# Side-chain substitutions in a minibinder designed against YunG

Target sequence, YunG from Bacillales: MDNVKGKRIYEALIKSWSIETSSKWTIENPAKGQCGVTALVVQDIYGGKIKKTKIGDVWHFYNFIGGKRFDFTETQFNKKLNYMDVESNRKEAFADTNEKQYDILKEKIMKEFKLSFDS

Starting minibinder sequence: MKLFDVLKESKDPKVRKFAKDFEKEFKKLLKKVKKEAKKNPKKKEDLYDALLFDLGFEGYIILGVMDEIDKKLAKKAFKELKELNKEIRKLIQ

Folding the sequences together gives this model.
């Protein structure tokens, strides 16, 4: 059940990601640079916690819901990640993005759900 | 739970059927989560978080269907979805 729902969420996200939600976006790697903004929007809709792991010198953000890790932006990496599952929060994840990118991803994901009003 | 009452106000019979099925499954799952959370308090937050994940997933799907049919009713239902989410979160406390 959760794997099927996770796939449905990922399909909506991949259609929503763009250069407007991350300056690193490309057709070949649409999840690139999207981890902070995605963690925030997923938490808005689905709840749970934001956690982080270190990749080189940079923090990578993702979601932890019902005791399960949901890293929707894992596809930006070519290697298997070593997840530390360090506690994080919205403030830290927001530092990885900006208000414009966040508002745009929210708008785009709502369109994928066919919603015409603010969440 | 007012969310399901609002969903059942839809003039679309498919939406009303979804609302009845959604309510039945959600109430069954909520009862199961409450029972399991009492047996294993250490897992309480994870159990309720999983319930809230399902609420958000199914809730946003039906809201999208409703928004194309009856925008005012969809907005009312969205408000009730958020209220139900808040009510469930209080059970984690």
């Amino acid at each position: 059940m959760d794997n099927v729902k996770g796939k449905r969420i990922y399909e909506a996200l991949i259609k929503s990601w763009s250069i407007e939600t991350s300056s690193k976006w490309t057709i070949e790697n649409p999840a690139k640079g999207q981890c902070g903004v995605t963690a925030l929007v997923v938490q808005d809709i689905y709840g749970g916690k934001i956690k982080k792991t270190k990749i080189g010198d940079v923090w990578h953000f993702y979601n932890f819901i019902g005791g399960k890790r949901f890293d929707f932006t894992e596809t930006q990496f070519n290697k298997k990640l070593n997840y530390m599952d360090v506690e994080s929060n919205r403030k830290e994840a927001f530092a990885d993005t900006n208000e414009k990118q966040y508002d745009i991803l929210k708008e785009k994901i709502m369109k994928e759900f066919k919603l015409s009003f603010d969440s | 739970m007012k969310l399901f009452d609002v969903l059942k106000e839809s003039k679309d019979p498919k939406v009303r059927k979804f609302a009845k099925d959604f309510e039945k499954e959600f109430k069954k799952l909520l009862k199961k989560v409450k029972k399991e959370a009492k047996k294993n308090p250490k897992k309480k937050e994870d159990l309720y978080d999983a319930l809230l994940f399902d609420l958000g997933f199914e809730g946003y799907i039906i809201l999208g269907v409703m928004d194309e049919i009856d925008k005012k009713l969809a907005k009312k239902a969205f408000k009730e979805l958020k209220e139900l989410n808040k009510e469930i979160r209080k059970l984690i406390q």

The binder meets YunG mainly through its third helix. Binder residues F53, F57 and Y60 lie along a largely helical surface that includes target K5, R8, I9, I45, Y46, M110 and F113. At one end of the site, acidic binder residues meet the target's strand residue K49 and its G66–G67 loop. At the other, binder helices 3 and 4 reach the target's C-terminal residues.

All structures and outcomes here are computed predictions, plausible but untested by experiment. Each candidate is made from and compared with the reference, the best design so far, which is initially the starting minibinder. Substitutions always refer to the binder.

## 1. D46A and K82H

Binder D46, in helix 3, rests against target G66 and G67 and hydrogen-bonds to the G67 backbone. Binder K82, in helix 4, only grazes target S119. It would seem from the prediction that D46A with K82H leaves affinity far lower.

The candidate cannot be placed reliably on the target. Alanine has no side-chain hydrogen-bond acceptor, so a lost anchor on the loop is a plausible cause, although the two substitutions are not separated. Neither is kept.

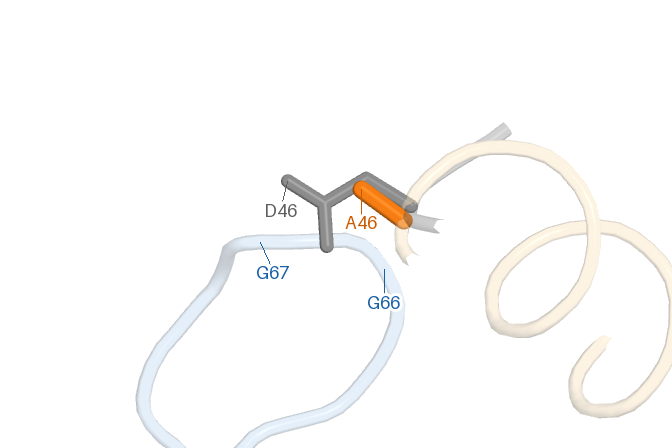
D46A beside target G66 and G67, with the old side chain in gray, the new one in orange and target residues in blue. Only one of the repeated predictions is pictured each time, with dashes for its possible hydrogen bonds; some don't hold up in repeat predictions, and the text doesn't count them.

## 2. L52Y and L63P

Both leucines lie in helix 3 at the margin of the interface, L52 brushing target Y46 and L63 brushing target L115. The modelled interface for L52Y with L63P is likely far worse than that of the reference.

No dependable binding arrangement emerges. Proline lacks the backbone amide hydrogen that a helix uses and may distort the main binding helix, though the bulkier tyrosine could also contribute. The reference stands.

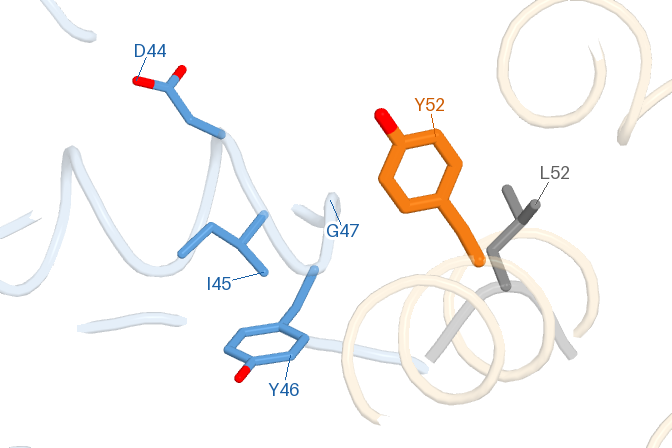
L52Y with target D44, I45, Y46 and G47.

## 3. Y60K

Binder Y60, in helix 3, packs against target I45, M110, F113 and L115. According to the prediction, the Y60K variant should bind far less tightly than the reference.

Its position on the target becomes uncertain. Lysine puts a flexible, charged chain where a broad ring meets nonpolar side chains, which probably sacrifices packing and adds a cost for burying charge. Tyrosine stays.

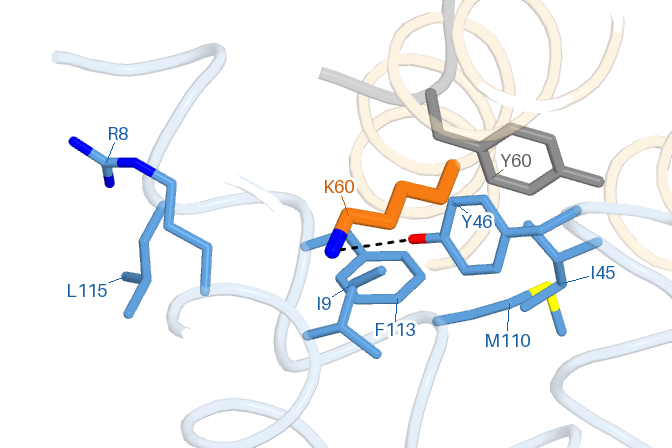
Y60K with target residues including I45, M110, F113 and L115.

## 4. F57Y

Binder F57, in helix 3, lies against target K5, R8, I9 and Y46. If F57Y is made, the binder is expected to bind the target less well.

Tyrosine keeps three of those partners but loses R8. Farther away, binder D67 loses its hydrogen bond to target S116 and its packing with F117, and binder F78 parts from target S119. The added hydroxyl may be hard to accommodate without shifting the binder. The substitution is dropped.

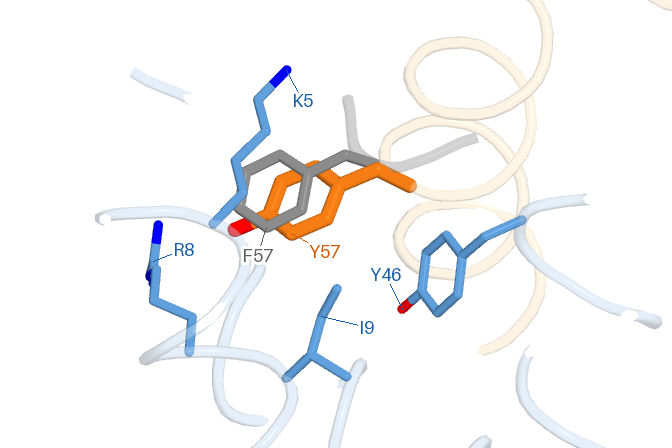
F57Y among target K5, R8, I9 and Y46.

## 5. G64L

Binder G64, in helix 3, makes only glancing contact with target F113, K114 and L115. The predicted effect of G64L is a large reduction in binding.

The model finds no convincing placement for this candidate. Leucine normally suits a helix better than glycine does, so the difficulty may be that its particular length and shape fit poorly against the target here. The reference is unchanged.

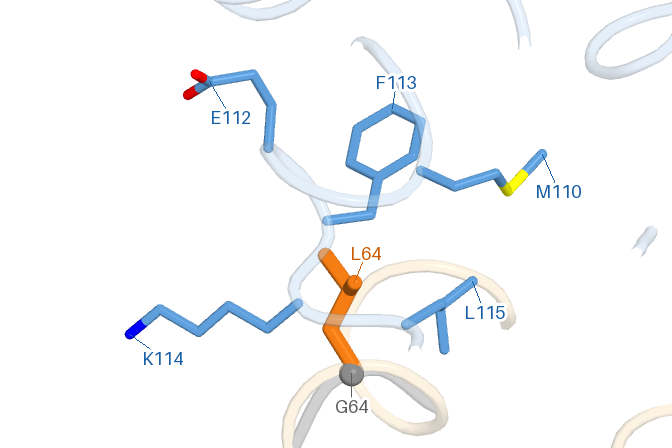
G64L, laid onto the earlier design's pose, near target M110, F113, K114 and L115.

## 6. F53D and E68P

Binder F53, in helix 3, contacts target K5, I9, Y46, I65 and F70, while E68, late in the same helix, just reaches target K114. Per the model, F53D with E68P probably lowers affinity greatly.

The bound arrangement is unresolved. Aspartate would put a charge into a mostly hydrophobic patch, and proline could disturb the end of the helix. Either might account for the loss, and neither is carried forward.

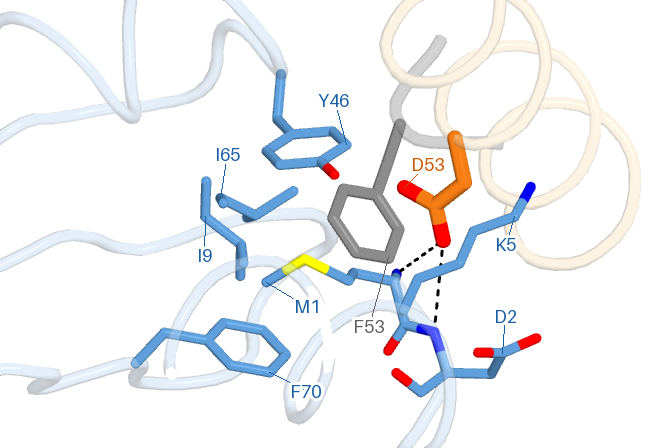
F53D with target residues including K5, I9, Y46, I65 and F70.

## 7. D49E

Binder D49, in helix 3, sits at the limit of contact with target G48, K49, I65 and G66. It would seem that D49E leaves predicted affinity higher.

The glutamate packs against target G48, forms a salt bridge with target K49 and hydrogen-bonds to the backbone of target G66. One extra methylene apparently brings the carboxylate within reach of these partners, outweighing the loss of packing between binder D46 and target G67. This candidate becomes the reference.

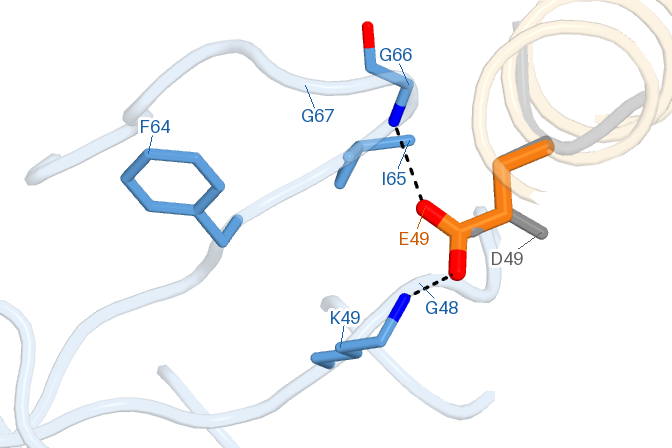
D49E with target residues including G48, K49, I65 and G66.

## 8. F78L

Binder F78, in helix 4, rests on target F117 and S119. With F78L, the computed interface is likely worse than that of the reference.

Leucine makes no lasting contact with the target, presumably because it lacks the reach and flat surface of the aromatic ring. F78 is retained.

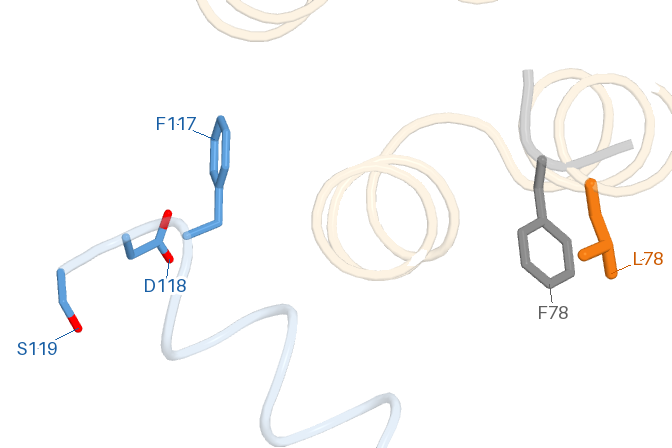
F78L near target F117, D118 and S119.

## 9. L30F and G64V

Binder L30, in helix 2, has no persistent target contact, and binder G64 only skims target F113, K114 and L115. In the model, the variant carrying L30F and G64V should bind more tightly than the reference.

Binder F30 likewise has no regular partner on the target, whereas V64 packs against target M110 and K114. Binder I61 also gains contact with target F113, and binder I62 with target F117. Compact valine may fill a space that does not suit the longer leucine of candidate 5. The contacts point toward G64V, but L30F could act through the binder's fold, so the gain belongs to the pair. Both join D49E in the new reference.

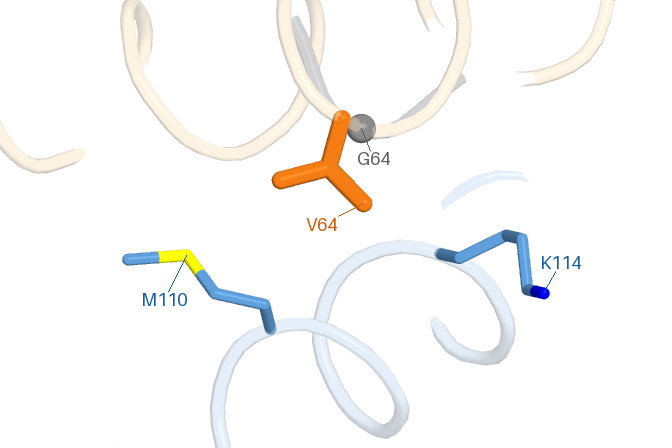
G64V beside target M110 and K114, with the old binder laid onto the new pose.

## 10. Y60I and M66L

Binder Y60 now packs against target I45, M110 and F113, while binder M66, also in helix 3, does not consistently touch the target. If Y60I and M66L are made, binding is predicted to be far worse.

Isoleucine keeps the same three partners, binder L66 stays out of the interface, and binder V64 gains contact with target F113. The contacts therefore do not explain the decline. Both substitutions are discarded.

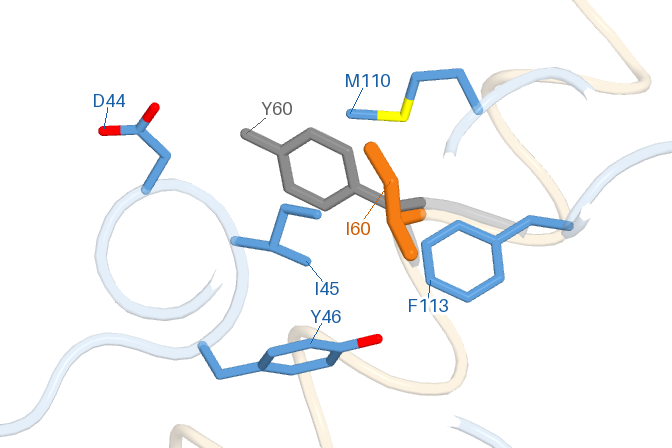
Y60I with target D44, I45, Y46, M110 and F113.

## 11. I61L

Binder I61, in helix 3, lies against target F113 and F117. The prediction for I61L is sharply reduced binding.

Leucine touches both rings as well, so no lost partner accounts for the result. The two side chains differ only in where they branch, which suggests that exact shape matters here. Isoleucine remains.

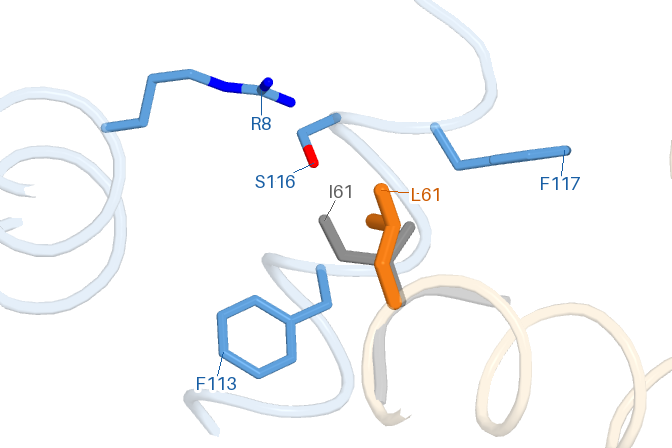
I61L with target R8, F113, S116 and F117.

## 12. Y60I

This candidate changes only binder Y60, the ring that meets target I45, M110 and F113. Per the model, Y60I probably lowers affinity by a wide margin.

Isoleucine is thus enough to produce a large loss without the M66L of candidate 10. The partners are again unchanged and offer no explanation, although a smaller, branched side chain may cover them less completely than a ring. The reference keeps tyrosine.

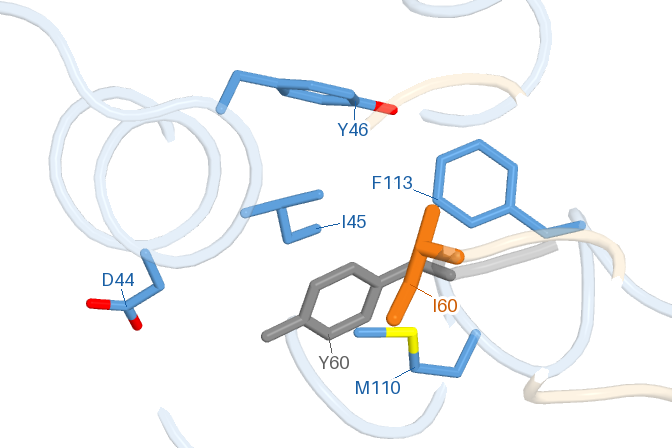
Y60I as a single substitution, near target I45, M110 and F113.

## 13. Y60L and R89L

Binder Y60 occupies the patch formed by target I45, M110 and F113, and binder R89, in helix 4, has no stable target contact. It would seem that Y60L with R89L leaves modelled affinity much lower.

No reliable complex is obtained. An effect of R89L cannot be excluded, but the result agrees with those for lysine and isoleucine at position 60, all of which remove the aromatic ring and its hydroxyl. Neither substitution is adopted.

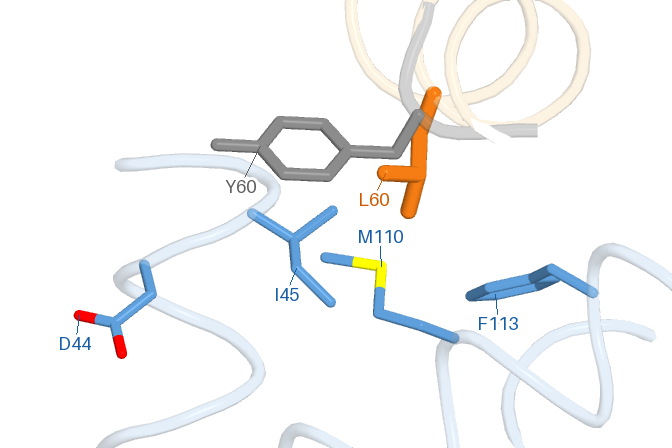
Y60L with target D44, I45, M110 and F113.

## 14. D46S and F57Y

In the current reference, binder D46 touches target G66 and G67 and hydrogen-bonds to the G67 backbone. Binder F57 contacts target K5, R8, I9 and Y46. The predicted interface for D46S with F57Y is likely much poorer than that of the reference.

Serine retains only the G66 contact, and tyrosine again loses R8. Serine may be too short to supply the hydrogen bond, adding to the penalty seen for F57Y in candidate 4, although that comparison involves an earlier reference. The pair is set aside.

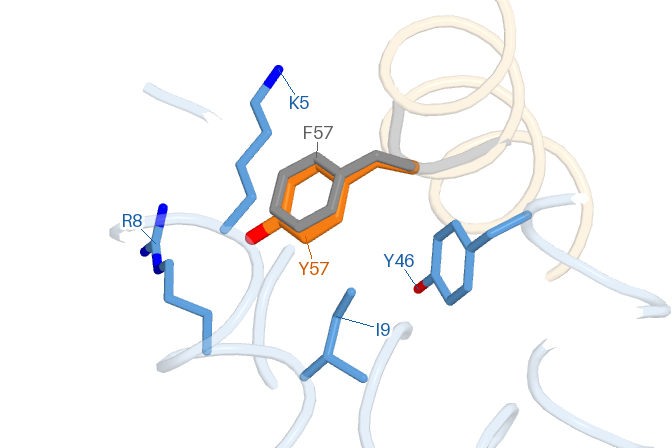
F57Y beside target K5, R8, I9 and Y46.

## 15. D46L

Here the only residue changed is binder D46, with its packing against target G66 and G67 and its hydrogen bond to that loop. The D46L variant is expected to bind far less tightly than the reference.

The binder no longer has a well-defined placement. Leucine resembles aspartate in branching but has no polar side-chain atoms. Together with the alanine and serine candidates, this suggests that the loop favors an acceptor long enough to reach its backbone. Aspartate stays.

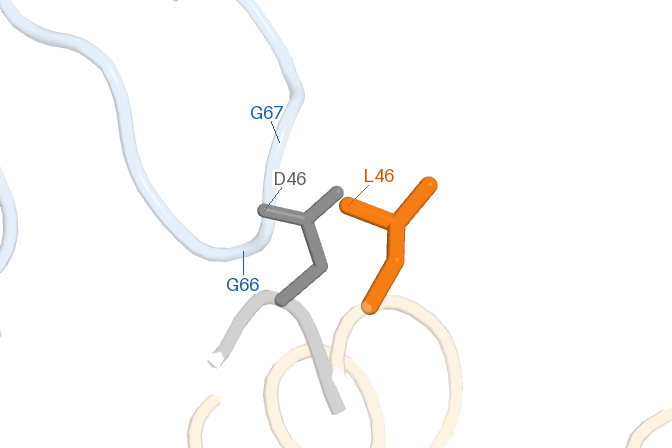
D46L beside target G66 and G67.

## 16. D54L and F57V

Binder D54, in helix 3, forms a salt bridge with target K5. One turn along, binder F57 packs against the same lysine and target R8, I9 and Y46. If D54L and F57V are made, the binder is predicted to bind far more weakly.

The model cannot settle on a bound arrangement. Leucine removes the charge pairing and valine offers much less surface than phenylalanine, so both may loosen the hold on the target's N-terminal helix. Their separate shares are unknown, and neither is kept.

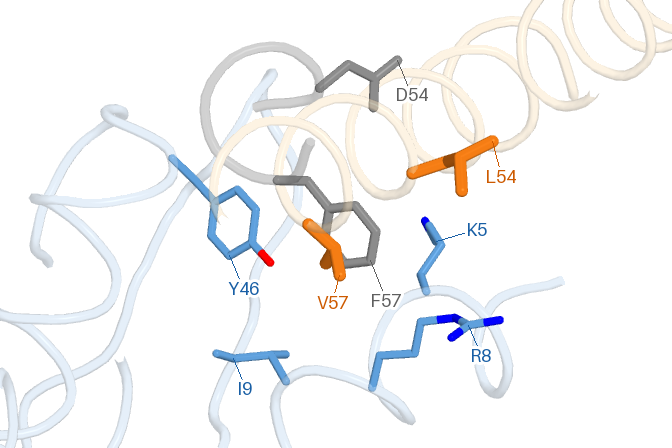
F57V and D54L with target K5, R8, I9 and Y46.

## Final design

The best design overall is candidate 9, which carries L30F, D49E and G64V. It is predicted to bind far better than the starting minibinder, and its interface is modelled with confidence.

Final sequence: MKLFDVLKESKDPKVRKFAKDFEKEFKKLFKKVKKEAKKNPKKKEDLYEALLFDLGFEGYIILVVMDEIDKKLAKKAFKELKELNKEIRKLIQ

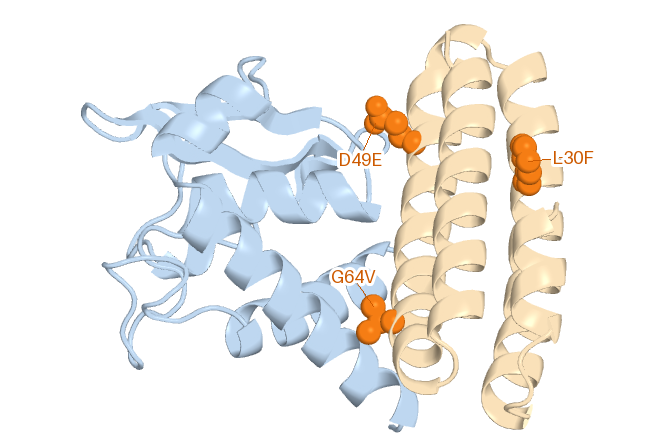
The whole final complex, with the target in pale blue, the binder in pale orange and the side chains that differ from the start as orange spheres.

## What YunG wants from a binder

The predictions favor a continuous helix with an aromatic center. Binder F53 and F57 cover the surface around target K5, I9 and Y46, and binder Y60 covers target I45, M110 and F113. Single substitutions support phenylalanine at 57 and tyrosine at 60, while the case for F53 rests on its contacts and one paired change.

Around this center, the predictions favor acidic side chains of suitable length. Binder E45 and E49 pair with target K49, binder D54 with target K5, and binder E68 with target K114. Binder D46 and E49 also hydrogen-bond to the backbone of the target's glycine loop, with glutamate preferred over aspartate at 49.

Toward the target's C-terminus, the favored side chains are nonpolar and β-branched. Binder I61 meets target F113 and F117, and binder V64, introduced together with F30, meets target M110 and K114. Binder K14, F18, I62 and V65 also surround target F117. Phenylalanine is preferred to leucine at binder position 78 in an earlier reference, although it is not among the final contacts.

The predictions argue against lysine or aliphatic residues at binder position 60, an added hydroxyl at 57, loss of the carboxylate at 46, and leucine at 61 or 64. Proline in helix 3 and removal of the charge at 54 also look unfavorable, though both are tested only alongside other substitutions.